Engineer: The target is an LTXXQ motif family protein from Cytophagales: MRHLITLVFTLTAMGLWAQSPSTMERVEAAKIALITERLELTPEQAEKFWPIYREFSEQQRNLRKEFNNLRTNHNPQTASEEENQKMLEMGMQIKERQLGLERTYSERMQQVITTRQLMSLRKAEDDFKEMLMKRIREQQGQRDQMRQDRIRNNDNMQRKRNN

The starting minibinder is: MKQMLEILEYGMGGDVIVRKIIKILRKYKNDPEKFAKKVEDFFYEKVPDQFSSPEEIKLLAKALKTDAEEENVDEVLKEYE

In silico complex, binder last:
């Protein structure tokens, strides 16, 4: 078994160097796998669910961009009171659109998954974020250790040269 | 850097966050300490619902600082215009 794993790793490394998935592709695959598992989606449910979820995510992203553009293009300290009132109203309208977006996609998702499965989505999303944070923490810990190892190796080389 | 920005953008819904981090990086690429401080301040003020704790914010800022210390970020800045 270990010899088979070693052989597969060697061949995969050579074959996948030109086709290694990007971080984006790895993150999306991990999200799909985790959410699919946590919601216990059947293969048929997953096939219909994921296009809807991606569409929802894109619409949320577009709305966040719109909100950020409003804030960036507006200075409440130099704008007129009328402009500030308009910006406040537009901000409220974006919040209403976010809620409407959530309602619309909740209804569409429930056409292909159960309400119980949908209620698990928020927790599954939180679990995915925690997984990413754990990976970042582990990577940063390894980077800190490698930095300490380099310092130790430099000290050893300094002693050898002085001897 | 690119890896961290992609995780933030695609894993945590942070397209706006990444655009802001890029602006800060462009200004402070030669001062990773100040870059990290500005990123940390941005997270505290502008991203209230995407991170649940000060510890997560500090971790992300430290990881981005390490990237800025160890990499030539000019290539990443070119990709993000």
């Amino acid at each position: 078994m270990r010899h088979l794993i070693t052989l597969v790793f060697t061949l995969t490394a050579m074959g996948l160097w030109a086709q290694s998935p990007s971080t984006m592709e790895r993150v999306e695959a991990a999200k799909i796998a985790l959410i699919t598992e946590r919601l216990e989606l059947t293969p048929e449910q997953a096939e219909k669910f994921w296009p809807i979820y991606r569409e929802f995510s894109e619409q949320q992203r577009n709305l966040r961009k719109e909100f950020n553009n409003l804030r960036t293009n507006h200075n409440p300290q130099t704008a007129s009171e009328e402009e500030n009132q308009k910006m406040l109203e537009m901000g409220m309208q974006i919040k209403e659109r976010q809620l409407g977006l959530e309602r619309t996609y909740s209804e569409r998702m429930q056409q292909v998954i159960t309400t119980r499965q949908l209620m698990s989505l928020r927790k599954a999303e939180d679990d995915f974020k925690e997984m990413l944070m754990k990976r970042i923490r582990e990577q940063q810990g390894q980077r800190d250790q490698m930095r300490q190892d380099r310092i130790r190796n430099n000290d050893n080389m300094q002693r050898k040269r002085n001897n | 850097m690119k890896q961290m920005l992609e995780i933030l953008e695609y894993g945590m819904g942070g397209d706006v966050i990444v655009r802001k981090i890029i602006k800060i990086l462009r200004k402070y690429k030669n001062d990773p300490e100040k870059f990290a401080k500005k990123v940390e301040d941005f997270f505290y003020e502008k991203v209230p619902d995407q991170f649940s704790s000060p510890e997560e914010i500090k971790l992300l800022a430290k990881a981005l600082k390490t990237d800025a210390e160890e990499e030539n970020v000019d290539e990443v800045l070119k990709e993000y215009e």

Analyst: All structures and outcomes here are computed predictions about the binding interface, not measurements.

Engineer: The first step changes the binder's Asp15 to Asn and Leu59 to Glu. What happens?

Analyst: Predicted affinity falls sharply, and the binder has no reliable placement. Asp15 lay against target Arg61, and Leu59, in helix 4, against target Ile136, Arg137 and Gln140. A charge beside Ile136 may be costly. The starting design remains the baseline.

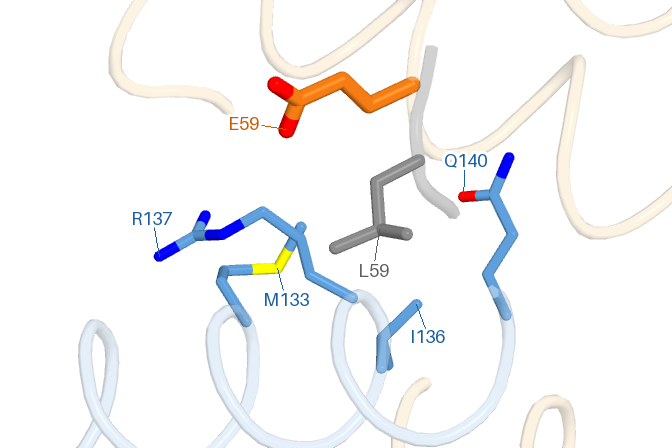
Binder Leu59 to Glu, with the old side chain gray, the new one orange, and target Met133, Ile136, Arg137 and Gln140 blue. Throughout, dashed lines are the polar contacts of just the one model drawn; the text follows the consensus of the predictions, so the two can differ.

Engineer: What about Asp67 to Tyr and Glu69 to Arg?

Analyst: Computed binding goes down. These helix 4 acids formed salt bridges with target Arg143 and Arg147, respectively. Tyr67 still touches Arg143 and hydrogen-bonds to target Gln139, but Arg69 puts a positive charge near Arg147. Losing the charge pairing probably hurts.

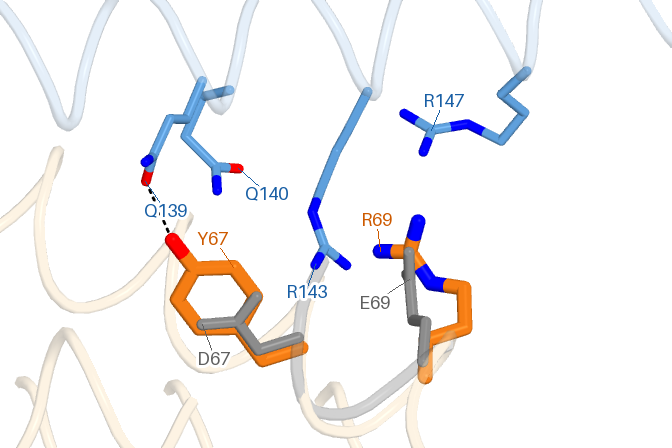
Asp67 to Tyr and Glu69 to Arg, with target Gln139, Arg143 and Arg147.

Engineer: And Glu6 to Ser, Arg19 to Tyr and Thr66 to Trp?

Analyst: That is a poorer predicted binder. Ser6, in helix 1, loses the hydrogen bond to the target's Met24 backbone, while position 19 stays peripheral. Trp66 lies across target Arg143, Asp144 and Arg147 but gives up threonine's hydrogen bond to Gln140. Binder Lys62 also loses its salt bridge to Asp144, perhaps displaced by the ring.

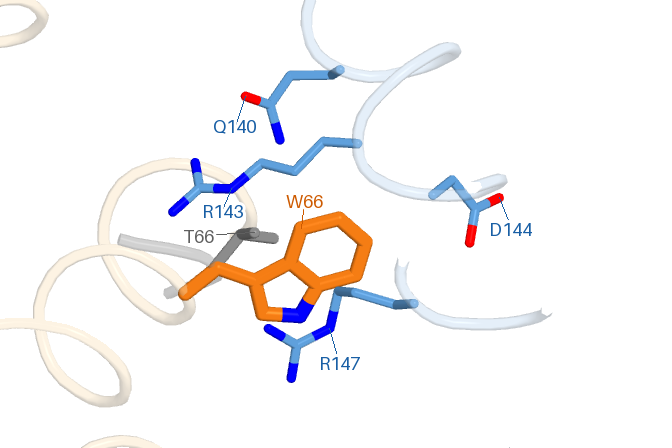
Thr66 to Trp, with target Gln140, Arg143, Asp144 and Arg147.

Engineer: How do Asp15 to Glu, Leu59 to Ile and Ala63 to Ile fare?

Analyst: Predicted affinity falls a long way, and the binder shifts. Glu15 leaves target Arg61. Ile59 loses target Ile136, which Ile63 now meets where alanine only grazed it. Two branched side chains may fit this helix face badly.

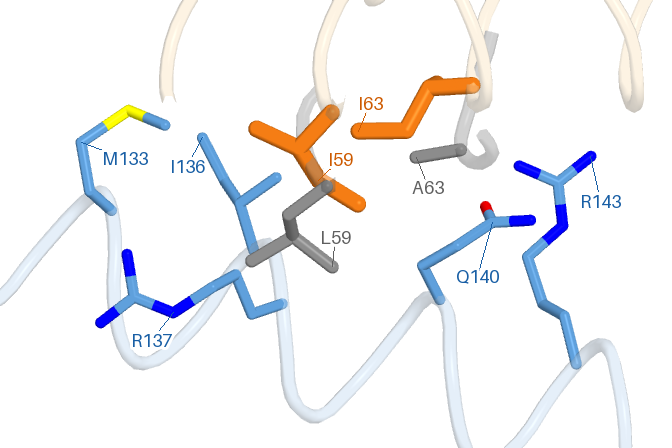
Leu59 to Ile and Ala63 to Ile, with target Ile136, Arg137 and Gln140.

Engineer: What comes of Glu6 to Lys with Asp67 to Leu?

Analyst: Computed binding goes down. Lys6 touches target Thr23 and Met24 without the backbone hydrogen bond, and Leu67 touches target Arg143 without the salt bridge. Contact alone apparently cannot stand in for these polar interactions.

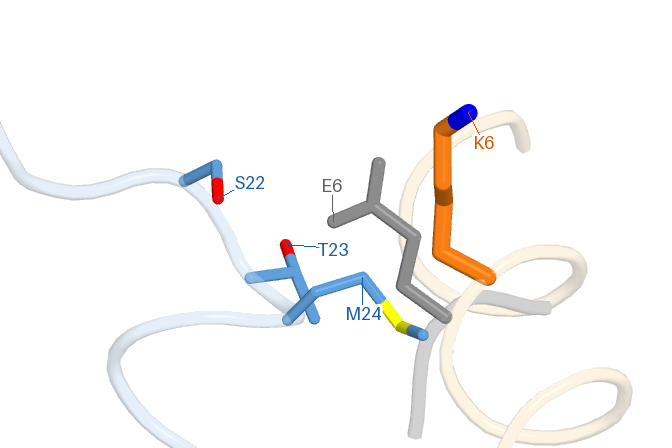
Glu6 to Lys, with target Ser22, Thr23 and Met24.

Engineer: The next step combines Gly11 to Pro, Leu59 to Ile and Asp67 to Gln.

Analyst: It is a much poorer predicted binder, with no trustworthy pose. Gly11 sat just within reach of target Val27, Phe128 and Leu132. Proline may distort helix 1, and glutamine lacks the charge that paired with target Arg143, but neither effect is separable from the change to Leu59.

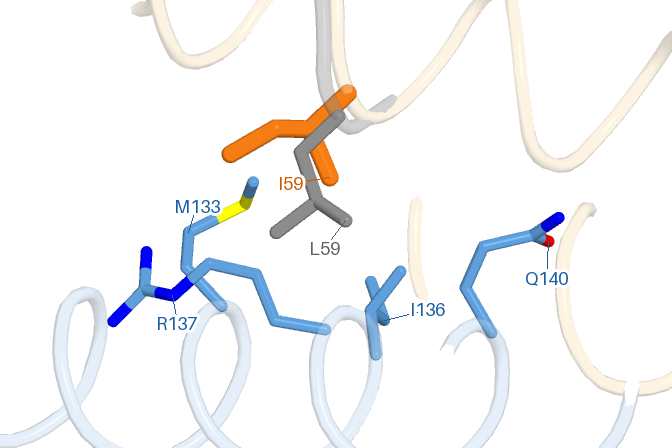
Leu59 to Ile, with target Met133, Ile136, Arg137 and Gln140.

Engineer: What about Glu6 to Pro and Lys23 to Phe?

Analyst: Predicted affinity falls steeply, and the binder's placement is uncertain. Its Lys23 had no lasting target contact, whereas Glu6 met target Thr23 and Met24. Proline lacks the backbone hydrogen a helix relies on, so it is the likelier cause.

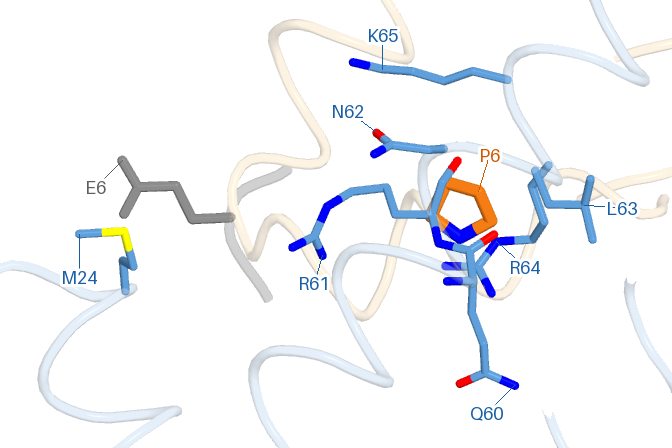
Glu6 to Pro, overlaid on the baseline pose, with target Met24, Arg61, Arg64 and Lys65.

Engineer: And Ile7 to Ala, Lys23 to Tyr and Leu59 to Ile?

Analyst: Computed binding goes far down, and the pose moves. Ile7 rested on target Leu132, while Ala7 only brushes target Met24. Ile59 meets target Met133 and Arg137 but loses Ile136 and Gln140, and Tyr23 stays off the interface. Reduced hydrophobic packing is a plausible reason.

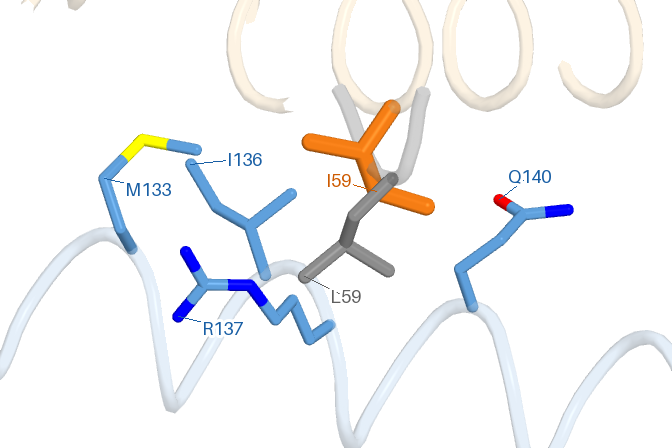
Leu59 to Ile, shown with target Met133, Ile136, Arg137 and Gln140.

Engineer: What does Glu6 to Ser do alongside Glu70 to Phe?

Analyst: Predicted affinity falls greatly, and the binder docks differently. Ser6 has no stable partner. The salt bridge from Glu70 to target Arg147 is gone, and Phe70 lies against target Leu63, Arg64, Phe67 and Gln98. The acid may have helped keep helix 4 in register.

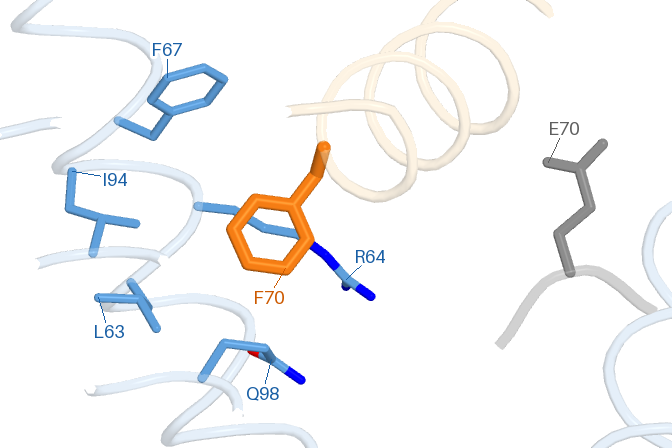
Glu70 to Phe, with the baseline overlaid on the variant's pose, by target Leu63, Arg64, Phe67 and Gln98.

Engineer: How about Lys46 to Asn and Gln50 to Phe, both in helix 3?

Analyst: Computed binding is essentially unchanged, so the baseline stays. Asn46 removes a positive charge near target Arg71. Gln50 only skimmed target Lys129, whereas Phe50 bonds to it through the binder backbone and also reaches target Met133. These apparent gains bring no net benefit, though binder Gly13 does lose its hydrogen bond to target Arg64.

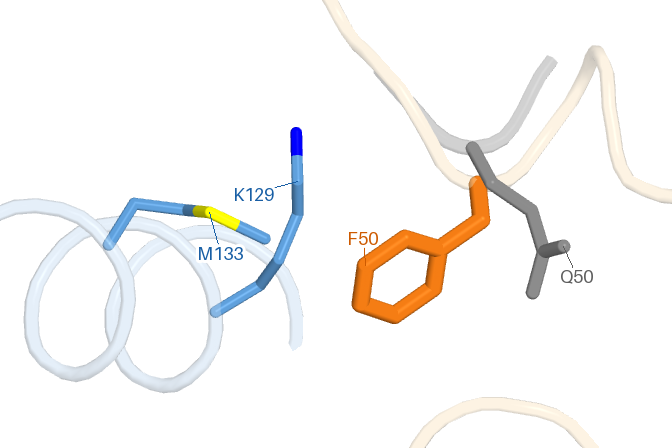
Gln50 to Phe, with target Lys129 and Met133.

Engineer: Next are Glu6 to Arg, Val16 to Arg and Lys46 to Leu.

Analyst: They give a far poorer predicted binder in a shifted pose. Arg6 keeps only target Thr23, and neither Arg16 nor Leu46 holds a contact. Val16, in helix 2, sat against target Lys65 and Asn68, where a long, positive side chain may be repelled.

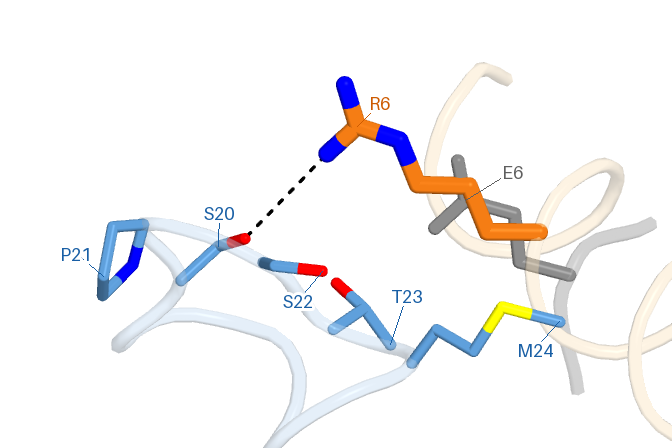
Glu6 to Arg, with target Ser22, Thr23 and Met24.

Engineer: What follows from Leu60 to Gly and Ala63 to Gly?

Analyst: Predicted affinity falls heavily, and no dependable pose emerges. Leu60 covered target Met133, and Ala63 lightly touched target Ile136, Gln140 and Arg143. Glycines remove those side chains and probably loosen helix 4.

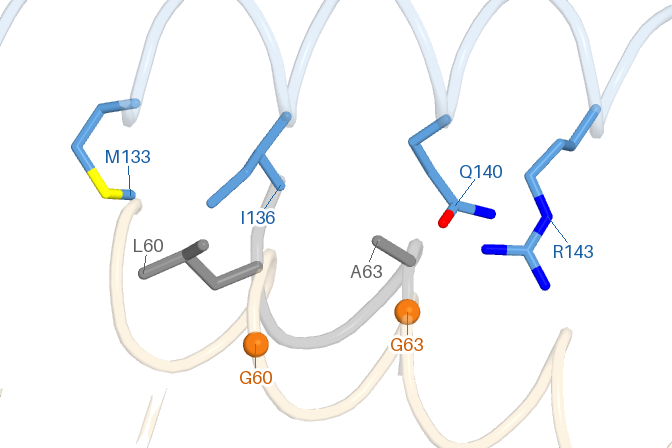
Leu60 to Gly and Ala63 to Gly, with target Met133, Ile136, Gln140 and Arg143.

Engineer: And Pro48 to Arg with Ala63 to Thr?

Analyst: Predicted affinity rises, and this becomes the baseline. Thr63 hydrogen-bonds to target Gln140, which alanine's side chain cannot do. Position 48 has no steady contact either way, though removing proline might ease helix 3, so neither replacement gets sole credit. Elsewhere, binder Tyr10 and Met12 gain hydrogen bonds to target Glu28 and Asn68, while binder Glu6 and Gly13 lose theirs to target Met24 and Arg64.

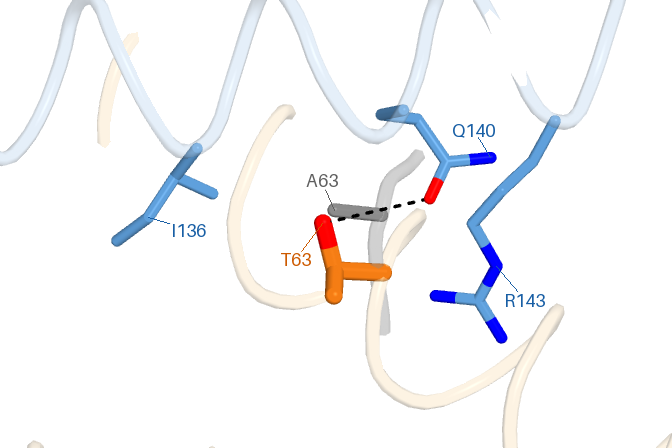
Ala63 to Thr, with target Ile136, Gln140 and Arg143.

Engineer: On that baseline, what do Gly11 to Leu, Pro54 to Asp and Leu77 to Ile do?

Analyst: Computed binding goes up, and all three join the baseline. Gly11 hardly reached target Arg64, but Leu11 bonds to it through the binder backbone and nestles against target Leu132. Leucine suits both a helix and a hydrophobic neighbor, which may explain the gain. Positions 54 and 77 stay off the interface but could contribute indirectly.

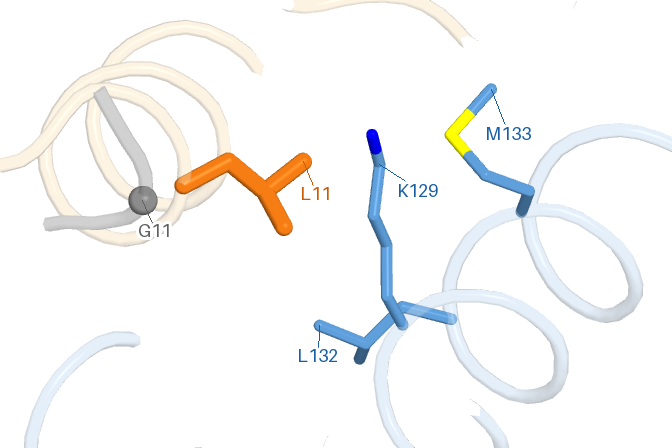
Gly11 to Leu, with target Lys129, Leu132 and Met133.

Engineer: What about Lys20 to Leu and Phe51 to Gly?

Analyst: That is a poorer predicted binder than the baseline. Leu20 keeps lysine's contact with target Thr72 but loses the hydrogen bond to Asn73. Position 51 only grazes target Lys129 in either form, although glycine may make its loop too flexible.

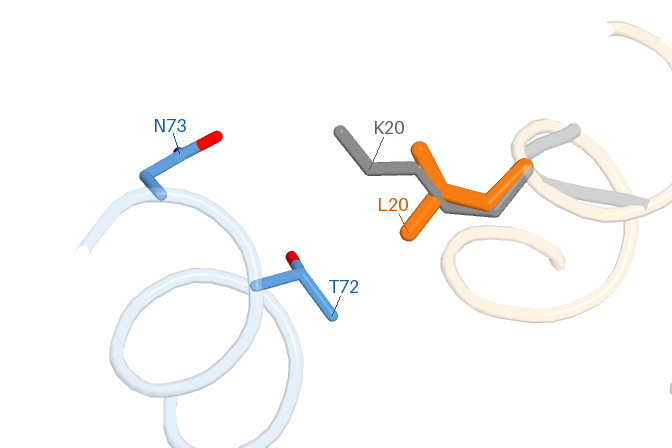
Lys20 to Leu, with target Thr72 and Asn73.

Engineer: How does Asp15 to Tyr with Leu59 to Glu fare?

Analyst: Predicted affinity falls sharply, leaving no credible pose. Asp15 scarcely touches target Lys65 in this baseline, while Leu59 still rests on target Ile136, Arg137 and Gln140. The echo of the first step points toward Glu59, without isolating it.

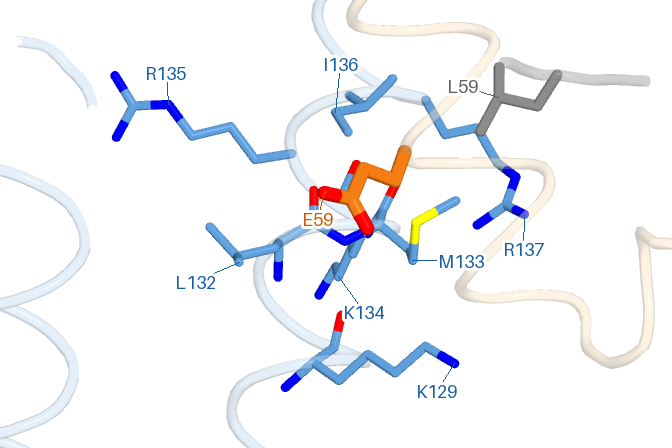
Leu59 to Glu, overlaid on the baseline pose, with target Met133, Ile136 and Arg137.

Engineer: And Asp49 to Ser with Gln50 to Met?

Analyst: Computed binding goes down a great deal, and the binder shifts. In the baseline, Asp49 forms a salt bridge with target Arg71, and Gln50 hydrogen-bonds to target Arg64, Asn68 and, through its own backbone, Lys129. Neither replacement keeps a stable contact, suggesting that this polar pair anchors helix 3.

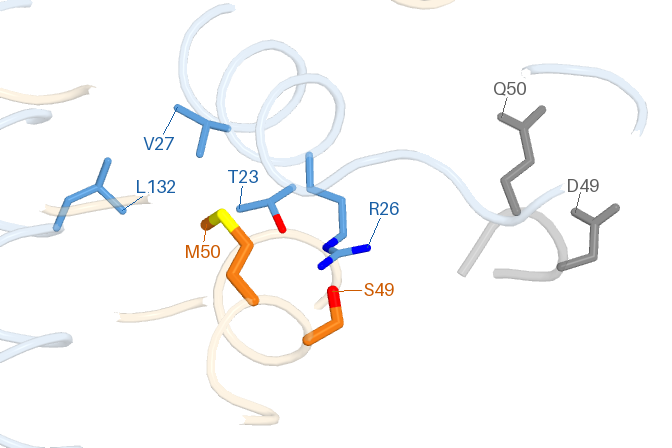
Asp49 to Ser and Gln50 to Met, with the baseline overlaid on the variant's pose, by target Thr23, Arg26, Val27 and Leu132.

Engineer: Which design comes out best overall?

Analyst: The one carrying Gly11 to Leu, Pro48 to Arg, Pro54 to Asp, Ala63 to Thr and Leu77 to Ile. It is a far better predicted binder than the start, with a confidently modelled interface: MKQMLEILEYLMGGDVIVRKIIKILRKYKNDPEKFAKKVEDFFYEKVRDQFSSDEEIKLLAKTLKTDAEEENVDEVIKEYE

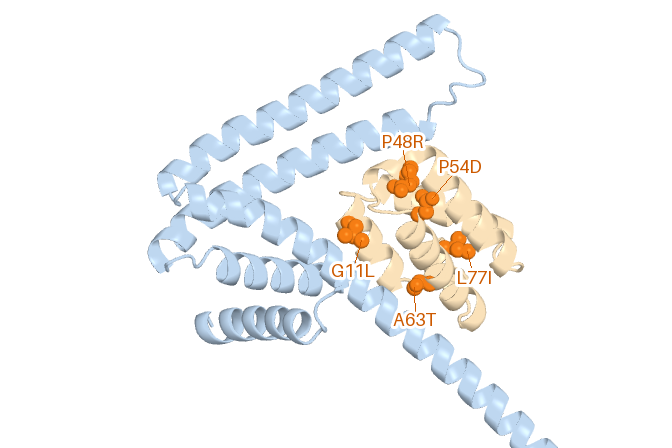
The final complex, with the target pale blue, the binder pale orange and side chains that differ from the start as orange spheres.

Engineer: So what does this target want from a binder?

Analyst: The predictions favor hydrophobic cover for target Leu132, Met133 and Ile136, supplied by binder Met4, Leu11, Leu59 and Leu60. Beside that patch, they favor small hydrogen-bonding side chains, Thr63 and Thr66, facing target Gln140. Acids at binder positions 49, 67, 69 and 70 complement target Arg71, Arg143 and Arg147. Binder Glu6 bonds to the target backbone at Thr23 and Met24, Lys20 to target Asn73, and Gln50 to target Arg64 and Asn68.

They disfavor removing those acids, exchanging Leu59 for Glu or even Ile, putting arginine at binder position 16, and adding proline to helix 1 or glycine to helix 4. Every step combines replacements, so each preference is an inference, best supported where it recurs, as at Glu6, Leu59 and Asp67.